Q: What is the target, and where does the binder sit on it?

A: It is a peptidoglycan peptidase from Nautilia, possibly just one domain. The binder, a nanobody, covers a largely hydrophobic helical patch and the loops and strand beside it. All structures and outcomes here come from a structural model, so they are plausible predictions that no measurement has verified.

Q: The target sequence is: MESKYKKIILPFLFFLLHANPTLKTGDIILRKEKNLLSDMFSQIDPCGYSHAGIIVIKDKIPYVLNIEYETTGKNLKLIKMKNFLSSTSKYIILSPNFKLDNKKLQNIINSIQKENIKFDIELSLNNKKLYCTELVDYIYYKLIHKHIYAYLYDFRNKKIITVKSLLKSKYFFKIK

The starting nanobody is: EVQLVESGGGLVQAGGSLRLSCVASGITVENGFLAWYRQPPGNERDWVATIIDDALFYADSVKGRFTVSRDNAKNTLYLQMNSLEPEDTATYYCWDVRNNIWGQGTLVTVSS

Folding the sequences together gives this model.
Amino acid sequence: MESKYKKIILPFLFFLLHANPTLKTGDIILRKEKNLLSDMFSQIDPCGYSHAGIIVIKDKIPYVLNIEYETTGKNLKLIKMKNFLSSTSKYIILSPNFKLDNKKLQNIINSIQKENIKFDIELSLNNKKLYCTELVDYIYYKLIHKHIYAYLYDFRNKKIITVKSLLKSKYFFKIK
Amino acid sequence: EVQLVESGGGLVQAGGSLRLSCVASGITVENGFLAWYRQPPGNERDWVATIIDDALFYADSVKGRFTVSRDNAKNTLYLQMNSLEPEDTATYYCWDVRNNIWGQGTLVTVSS
């Protein structure tokens, strides 16, 4: 009785001590959402998801840093994860398979929020505007000096980062 | 000033065809970023199709039935709608994505 109880508890406790965190700053969230541009972008290199953001933990509450097209106001937003998911039935979370410099990441996120970045309706790389997947890669490029997308998708004389390319990244693994 | 004017809507029986036009001024449809959306009665606006330069994208519900084209000489975007179904009943809008300009819409009613 006691020996069997110790065996059960010991393996379970060992598993809990090595369990990955559920969510952390730097995790990528992909969602399926219907809006004016996401419907169109979901047909480019389809994978079942249409939007991407980066999770930011603030006072133990998960937020999502993301960028969306609006003609007025701020395009780059930090919104509570529950609000980010309020209009979606489908999402996935990807976690980096390498150790993050949390302080450096926080500084990059803070700096980007001050830049007043506009949504890149032209889907161009290497300009002052960003789209949702490009924002995620931009943050990680500043953090680790490597692009985290799996490939660039050829879209009519442009190279773009698709949601599928993030989903297929070798730098991340699924946690939800 | 950018303006978009849709036309060609009307009443059509199921299985029928209709061609919508979107005449643009203040922009050029050649190399444009233009979209068709529709709003069914009492519902939100749904994406139908998009043209970016020469790339065409269609919602799953209209693939194989609807075709986007343009006439650069007339500065006009077209939506050819074939095999129409009652669920295609909506007001159809042309959208200039770059300038965020909408047309007034044209009503399509598909009767059974």
């Amino acid at each position: 009785m006691e020996s069997k109880y110790k065996k059960i508890i010991l393996p379970f406790l060992f598993f809990l001590l090595h369990a990955n965190p559920t969510l952390k700053t730097g995790d990528i969230i992909l969602r399926k959402e219907k809006n004016l541009l996401s419907d169109m972008f979901s047909q480019i290199d389809p994978c079942g998801y249409s939007h991407a953001g980066i999770i930011v933990i603030k006072d133990k509450i998960p937020y999502v840093l993301n960028i969306e097209y609006e003609t007025t106001g701020k395009n780059l937003k930090l919104i509570k994860m529950k609000n980010f998911l309020s209009s979606t039935s489908k999402y996935i979370i990807l976690s980096p398979n390498f150790k993050l410099d949390n302080k450096k990441l926080q500084n990059i996120i803070n700096s980007i929020q001050k830049e007043n970045i506009k949504f890149d309706i032209e889907l161009s790389l290497n300009n002052k505007k960003l789209y949702c997947t490009e924002l995620v890669d931009y943050i990680y490029y500043k953090l680790i000096h490597k692009h985290i997308y799996a490939y660039l998708y050829d879209f009519r004389n442009k190279k773009i980062i698709t949601v599928k390319s993030l989903l297929k990244s070798k730098y991340f693994f699924k946690i939800k | 000033e950018v303006q978009l004017v849709e036309s060609g809507g009307g009443l059509v029986q199921a299985g029928g065809s209709l061609r919508l036009s979107c005449v643009a001024s203040g922009i050029t449809v050649e190399n444009g970023f233009l979209a068709w959306y529709r709003q069914p009665p009492g519902n939100e606006r749904d994406w139908v199709a998009t043209i970016i330069d020469d790339a065409l994208f269609y919602a799953d519900s209209v693939k194989g039935r609807f075709t986007v084209s343009r006439d650069n000489a007339k500065n006009t975007l077209y939506l050819q709608m074939n095999s129409l179904e009652p669920e295609d009943t909506a007001t159809y809008y042309c959208w200039d994505v770059r300038n965020n300009i909408w047309g007034q819409g044209t009503l399509v009613t598909v009767s059974s």

How do they meet?

A: Numbering runs sequentially along each chain, not by an antibody scheme. The binder's Y37, W95 and W102 gather around target L36, while its F33, W47 and T50 touch target M40. Binder I52, A55 and F57 lie against target F155. Salt bridges join binder D54 to target R156 and binder R98 to target E122. Each mutant is built on and compared with the reference, the best design so far.

Q: What happens with A55->D and R98->I?

A: The mutant ranks worse. In the reference, A55 in CDR2 touches target F155 and R156, and R98 in CDR3 pairs with target E122. The mutant has no reliable pose, so its contacts are unknown. Isoleucine cannot form a salt bridge, and aspartate may be uncomfortable beside an aromatic ring, but either change could be responsible.

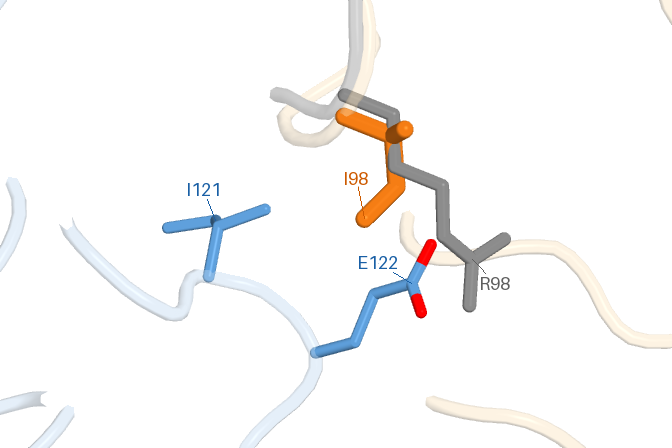
R98->I is shown near target I121 and E122, with the old side chain gray, the new one orange and target residues blue. Here and below, any dashes link polar atoms that lie close in one sampled model; the discussion ignores those that don't recur across predictions.

Q: What about F33->H with T50->R?

A: This pair also ranks worse. F33 in CDR1 rests against target M40 and I121, and T50 in CDR2 against M40. The model cannot place the mutant with confidence. A more polar ring and a long, charged side chain plausibly suit this greasy surface poorly, though their effects cannot be separated.

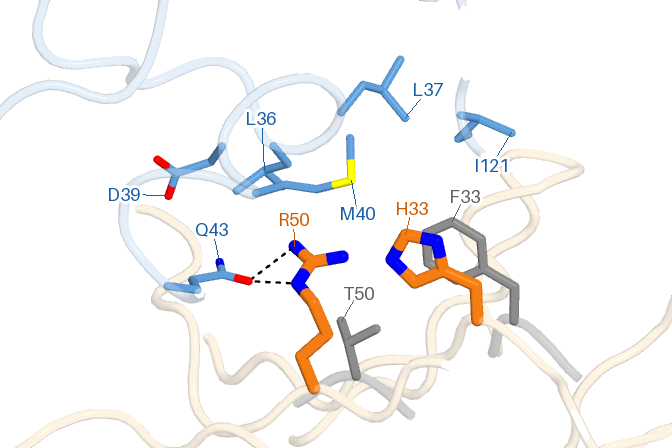
F33->H and T50->R are shown with target L36, L37, D39, M40, Q43 and I121.

Q: And I52->W with N100->F?

A: The mutant ranks better and becomes the reference. In CDR2, I52 reaches only target F155, whereas tryptophan spreads across M40, F41, E122, L123, F155 and R156. In CDR3, F100 keeps the asparagine's contact with target T71 and adds Y69. Binder D53 also gains a salt bridge to target R156, although binder R98 now lies near that same positive charge. The broad rings probably bury more surface, but the two changes share the credit.

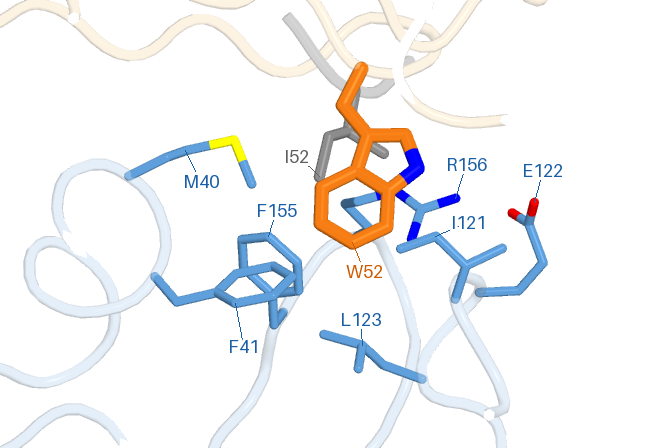
I52->W is shown among target M40, F41, I121, E122, L123, F155 and R156.

Q: How do F57->Y and F100->L fare?

A: They rank far worse. Binder 57, in CDR2, still touches target F155, and binder 100 still touches Y69 and T71. Elsewhere, binder R45 gains target L36 and binder W47 loses target D39. Burying tyrosine's hydroxyl without a partner could be costly, but these small contact shifts do not explain so large a drop.

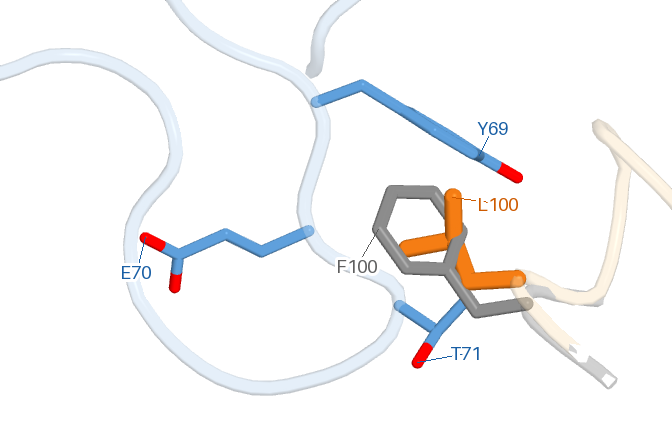
F100->L is shown beside target Y69, E70 and T71.

Q: What does F100->P do alone?

A: It ranks about the same, and the reference stays. Proline keeps target T71 and gives up Y69, while the backbone of binder V97 gains a hydrogen bond to Y69. That bond may compensate, and an aromatic ring seems dispensable here.

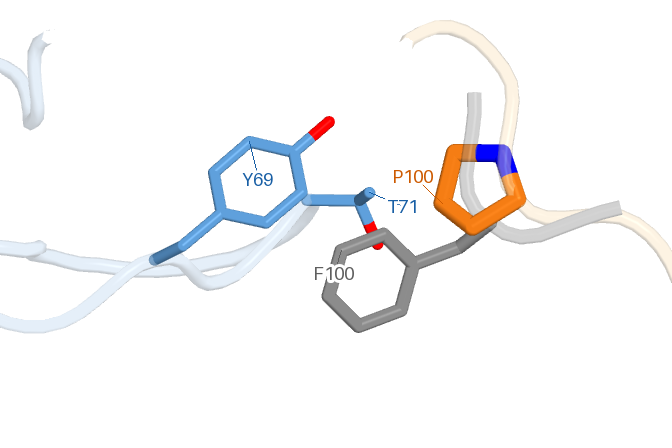
F100->P is shown with target Y69 and T71.

Q: And R98->N?

A: That ranks worse. The binder's arginine lies along target E122, forms a salt bridge with it, and hydrogen-bonds to target Y69 through its backbone. The shorter, neutral asparagine only grazes Y69, I121 and E122. The lost bridge probably outweighs any relief from removing a positive charge near target R156.

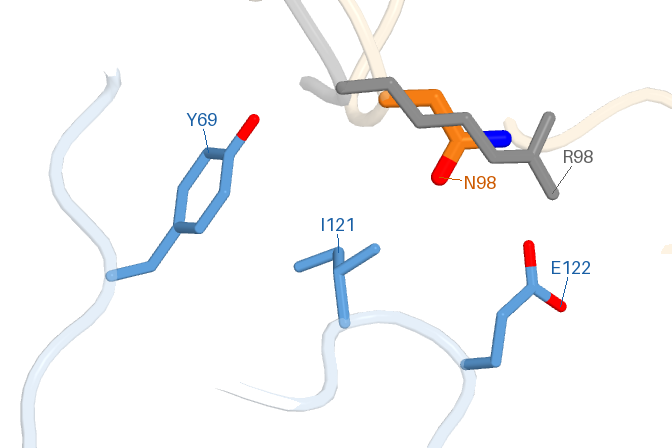
R98->N is shown near target Y69, I121 and E122.

Q: What comes of R98->Y with N99->D?

A: The result ranks worse. Tyrosine keeps the backbone bond to target Y69, leans on I121 and E122, and hydrogen-bonds to E122. Binder 99 has no stable target contact before or after. A neutral hydrogen bond may be a poor substitute for the charge pair, though the added negative charge at 99 could also contribute.

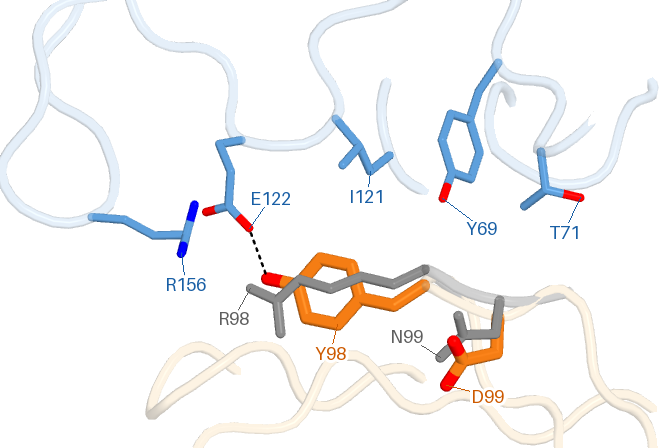
R98->Y and N99->D are shown with target Y69, T71, I121, E122 and R156.

Q: What about F57->A and W95->Y?

A: Together they rank far worse. In the reference, F57 meets target F155, and W95 in CDR3 covers target L36 and L37. No dependable pose emerges for the mutant. Both changes shrink a hydrophobic side chain, which may undermine both sides of the interface at once, but neither is tested alone.

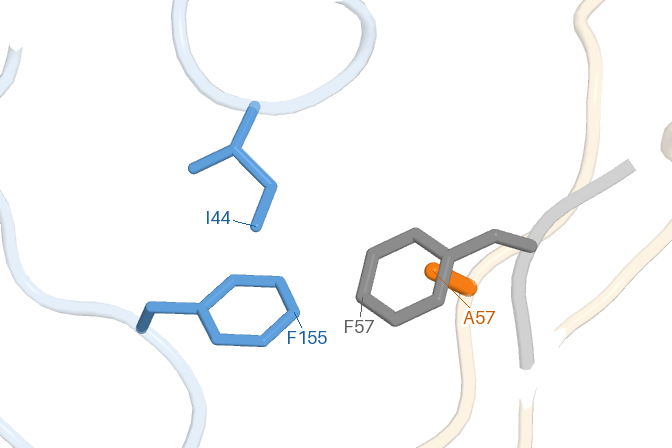
F57->A is shown beside target I44 and F155.

Q: How does R98->S compare?

A: It ranks worse than the reference. Serine preserves the backbone hydrogen bond to target Y69 but loses all contact with E122. This suggests that the backbone bond alone cannot match what arginine's side chain supplies.

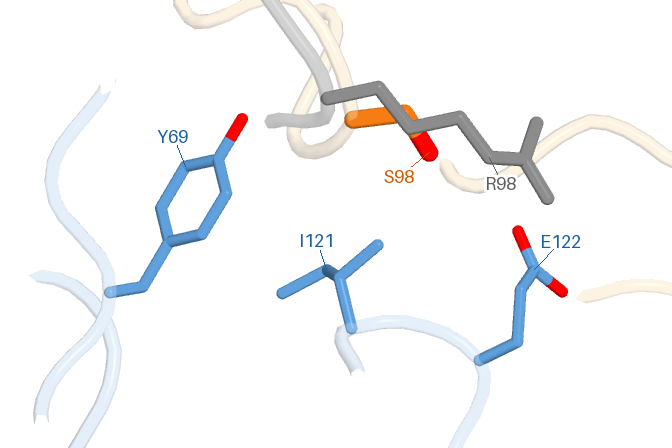
R98->S is shown with target Y69, I121 and E122.

Q: And R98->T?

A: Threonine ranks worse too. Like serine, it holds only the backbone bond to target Y69. Its extra methyl group supplies neither the reach nor the charge to engage target E122.

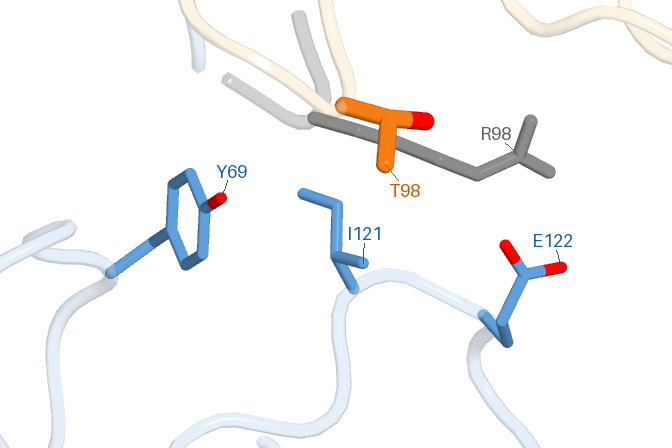
R98->T is shown near target Y69, I121 and E122.

Q: What happens with D53->A and F100->L?

A: This mutant ranks worse. D53 in CDR2 forms a salt bridge with target R156, which alanine hardly reaches. Leucine at 100 touches target Y69 and T71, as phenylalanine does. The missing charge pair is the more visible loss, though the leucine may play a part.

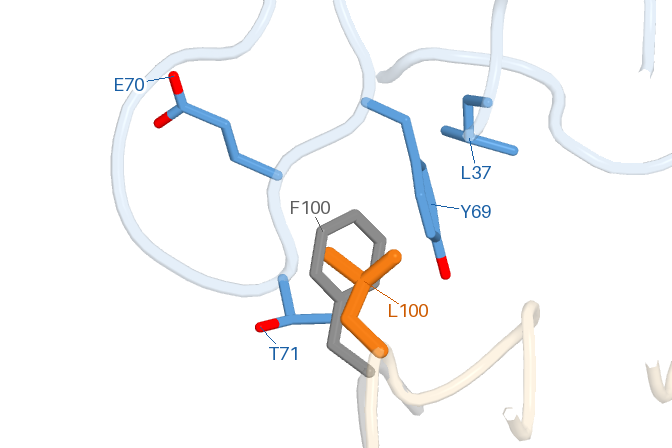
F100->L is shown with target L37, Y69, E70 and T71.

Q: What does F57->W do?

A: It ranks better, and is carried forward into the reference. Where phenylalanine touches only target F155, tryptophan also meets M40, Q43 and I44, and hydrogen-bonds to the backbone of M40. Binder A55 gains target F155, while binder W52 loses target F41. As the sole change, W57 earns the credit. Its larger ring probably spans the gap from strand to helix, with its NH placed to reach a backbone carbonyl, a bond that tyrosine does not make here.

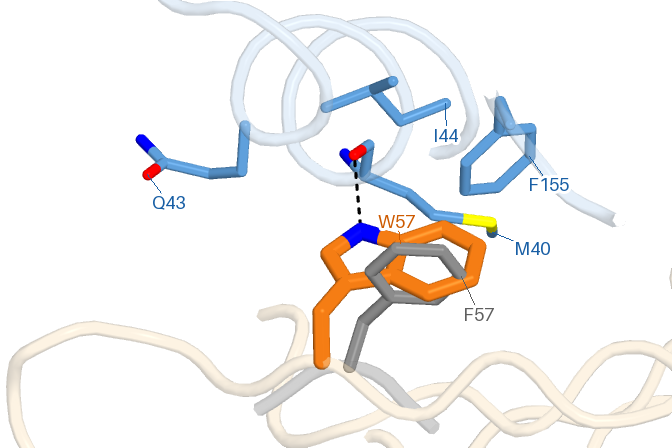
F57->W is shown among target M40, Q43, I44 and F155.

Q: And A35->S with D53->N?

A: The pair ranks worse. Binder 35, in CDR1, only brushes target M40 as either residue. N53 loses the salt bridge to target R156 and finds no lasting contact. Binder W52 trades target R156 for K158, A55 picks up R156, and R98 no longer sits near it. Asparagine is about the size of aspartate, so the charge seems to matter, although the serine is not ruled out.

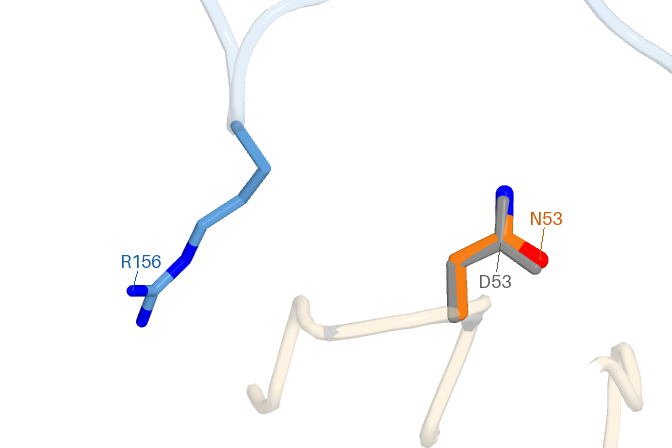
D53->N is shown beside target R156.

Q: What about F33->M with T50->S?

A: This ranks better, so both changes join the reference. Binder M33 keeps target F41 and I121 but releases M40, which binder 50 still touches as serine. Framework D46 gains a salt bridge to target K34. Binder R98 loses both its backbone bond to target Y69 and its closeness to R156, and binder F100 leaves target T71, now lying against L37, Y69 and I121. A flexible side chain and a smaller one may let the binder settle more comfortably, but neither can be credited alone.

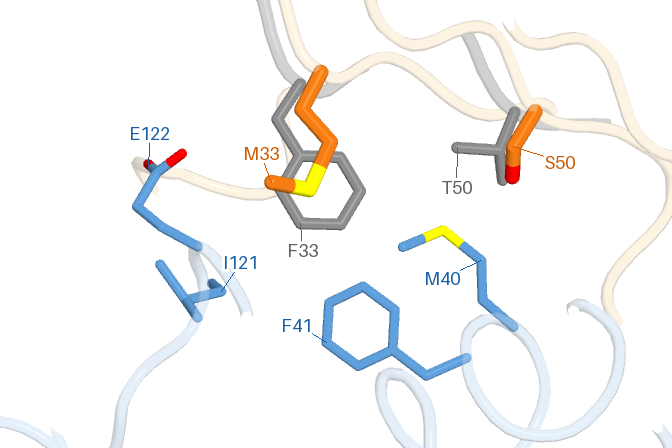
F33->M and T50->S are shown with target M40, F41, I121 and E122.

Q: How does M33->I fare?

A: It ranks about level, leaving the reference unchanged. Isoleucine loses target F41 and only skims M40 and I121. Binder W52 picks up F41, and R98 regains its backbone bond to target Y69, while the binder's D46 bridge and V97's contact with target I121 disappear. These gains and losses may offset one another.

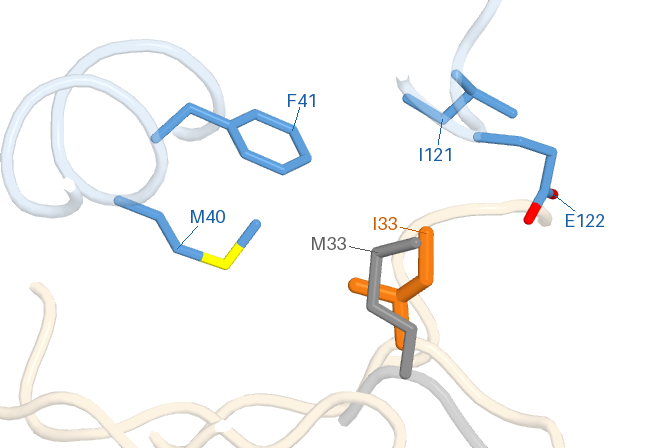
M33->I is shown near target M40, F41, I121 and E122.

Q: And M33->I together with F100->L?

A: Again the ranking is about the same, and neither change is kept. I33 makes only glancing contacts, with W52 taking over target F41 and R98 bonding to Y69 as before. L100 touches target Y69 and T71 instead of L37, Y69 and I121. Leucine thus seems tolerated here, hinting that the earlier losses involving it owe more to F57->Y and D53->A, although those arise in a different reference.

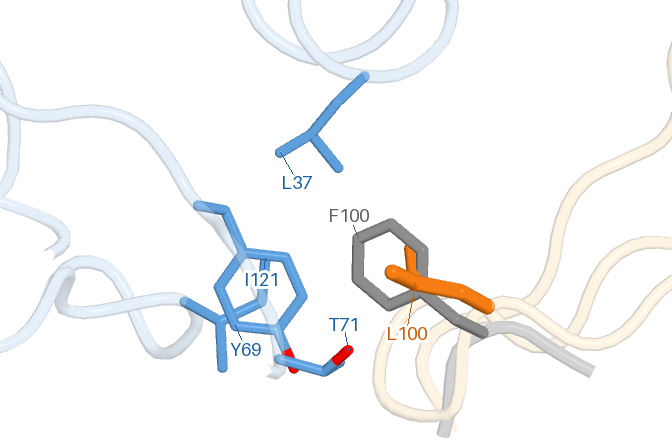
F100->L is shown with target L37, Y69, T71 and I121.

Q: What comes of M33->P with R98->L?

A: The mutant ranks far worse. Proline gives up target F41 and I121 without a steady replacement, and leucine exchanges the E122 salt bridge for contact with I121. Binder W52 gains F41, but the D46 bridge and V97's contact with I121 go. The loss fits the other changes at 98, and proline may also distort CDR1.

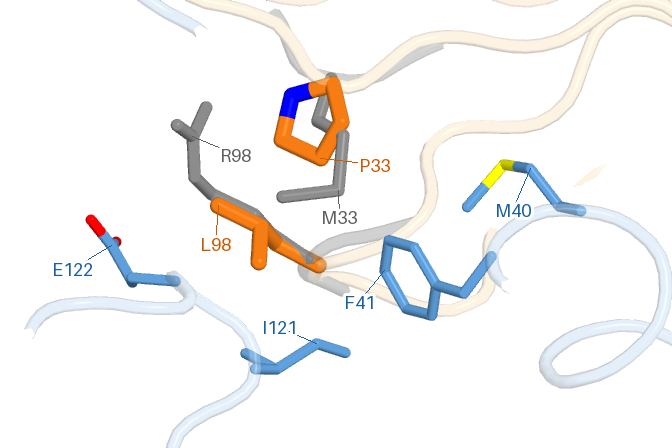
M33->P and R98->L are shown with target M40, F41, I121 and E122.

Q: Which design is best overall?

A: The one carrying F33->M, T50->S, I52->W, F57->W and N100->F. It ranks far better than the start, and its predicted interface is moderately confident. Its sequence is: EVQLVESGGGLVQAGGSLRLSCVASGITVENGMLAWYRQPPGNERDWVASIWDDALWYADSVKGRFTVSRDNAKNTLYLQMNSLEPEDTATYYCWDVRNFIWGQGTLVTVSS

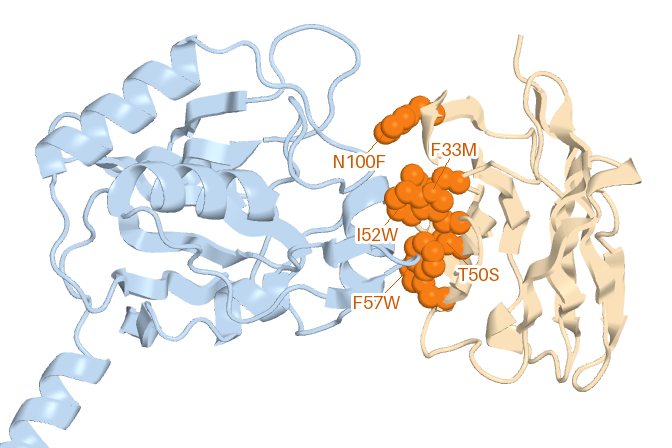
The whole final complex is shown with the target pale blue, the binder pale orange and side chains that differ from the start as orange spheres.

Q: What does this target want from a binder?

A: The predictions favor broad hydrophobic cover flanked by charge pairs. Tryptophan at binder 57 links the target's M40 helix to F155, and tryptophan at 52 spans E122, L123, F155 and R156. Binder Y37, W95 and W102 surround target L36, and W47 covers M40 and Q43, though none is varied alone.

Arginine is favored at binder 98, facing target E122, and aspartate at 53, facing R156. Methionine or isoleucine suits 33, alongside a small serine at 50. Position 100 is forgiving, with leucine or proline able to stand in for phenylalanine.

The clearest thing to avoid is a neutral residue at 98. On evidence from paired changes, the predictions also disfavor neutralizing 53, tyrosine or alanine at 57, tyrosine at 95, histidine or proline at 33, and new charges at 50 or 55 beside the hydrophobic patch.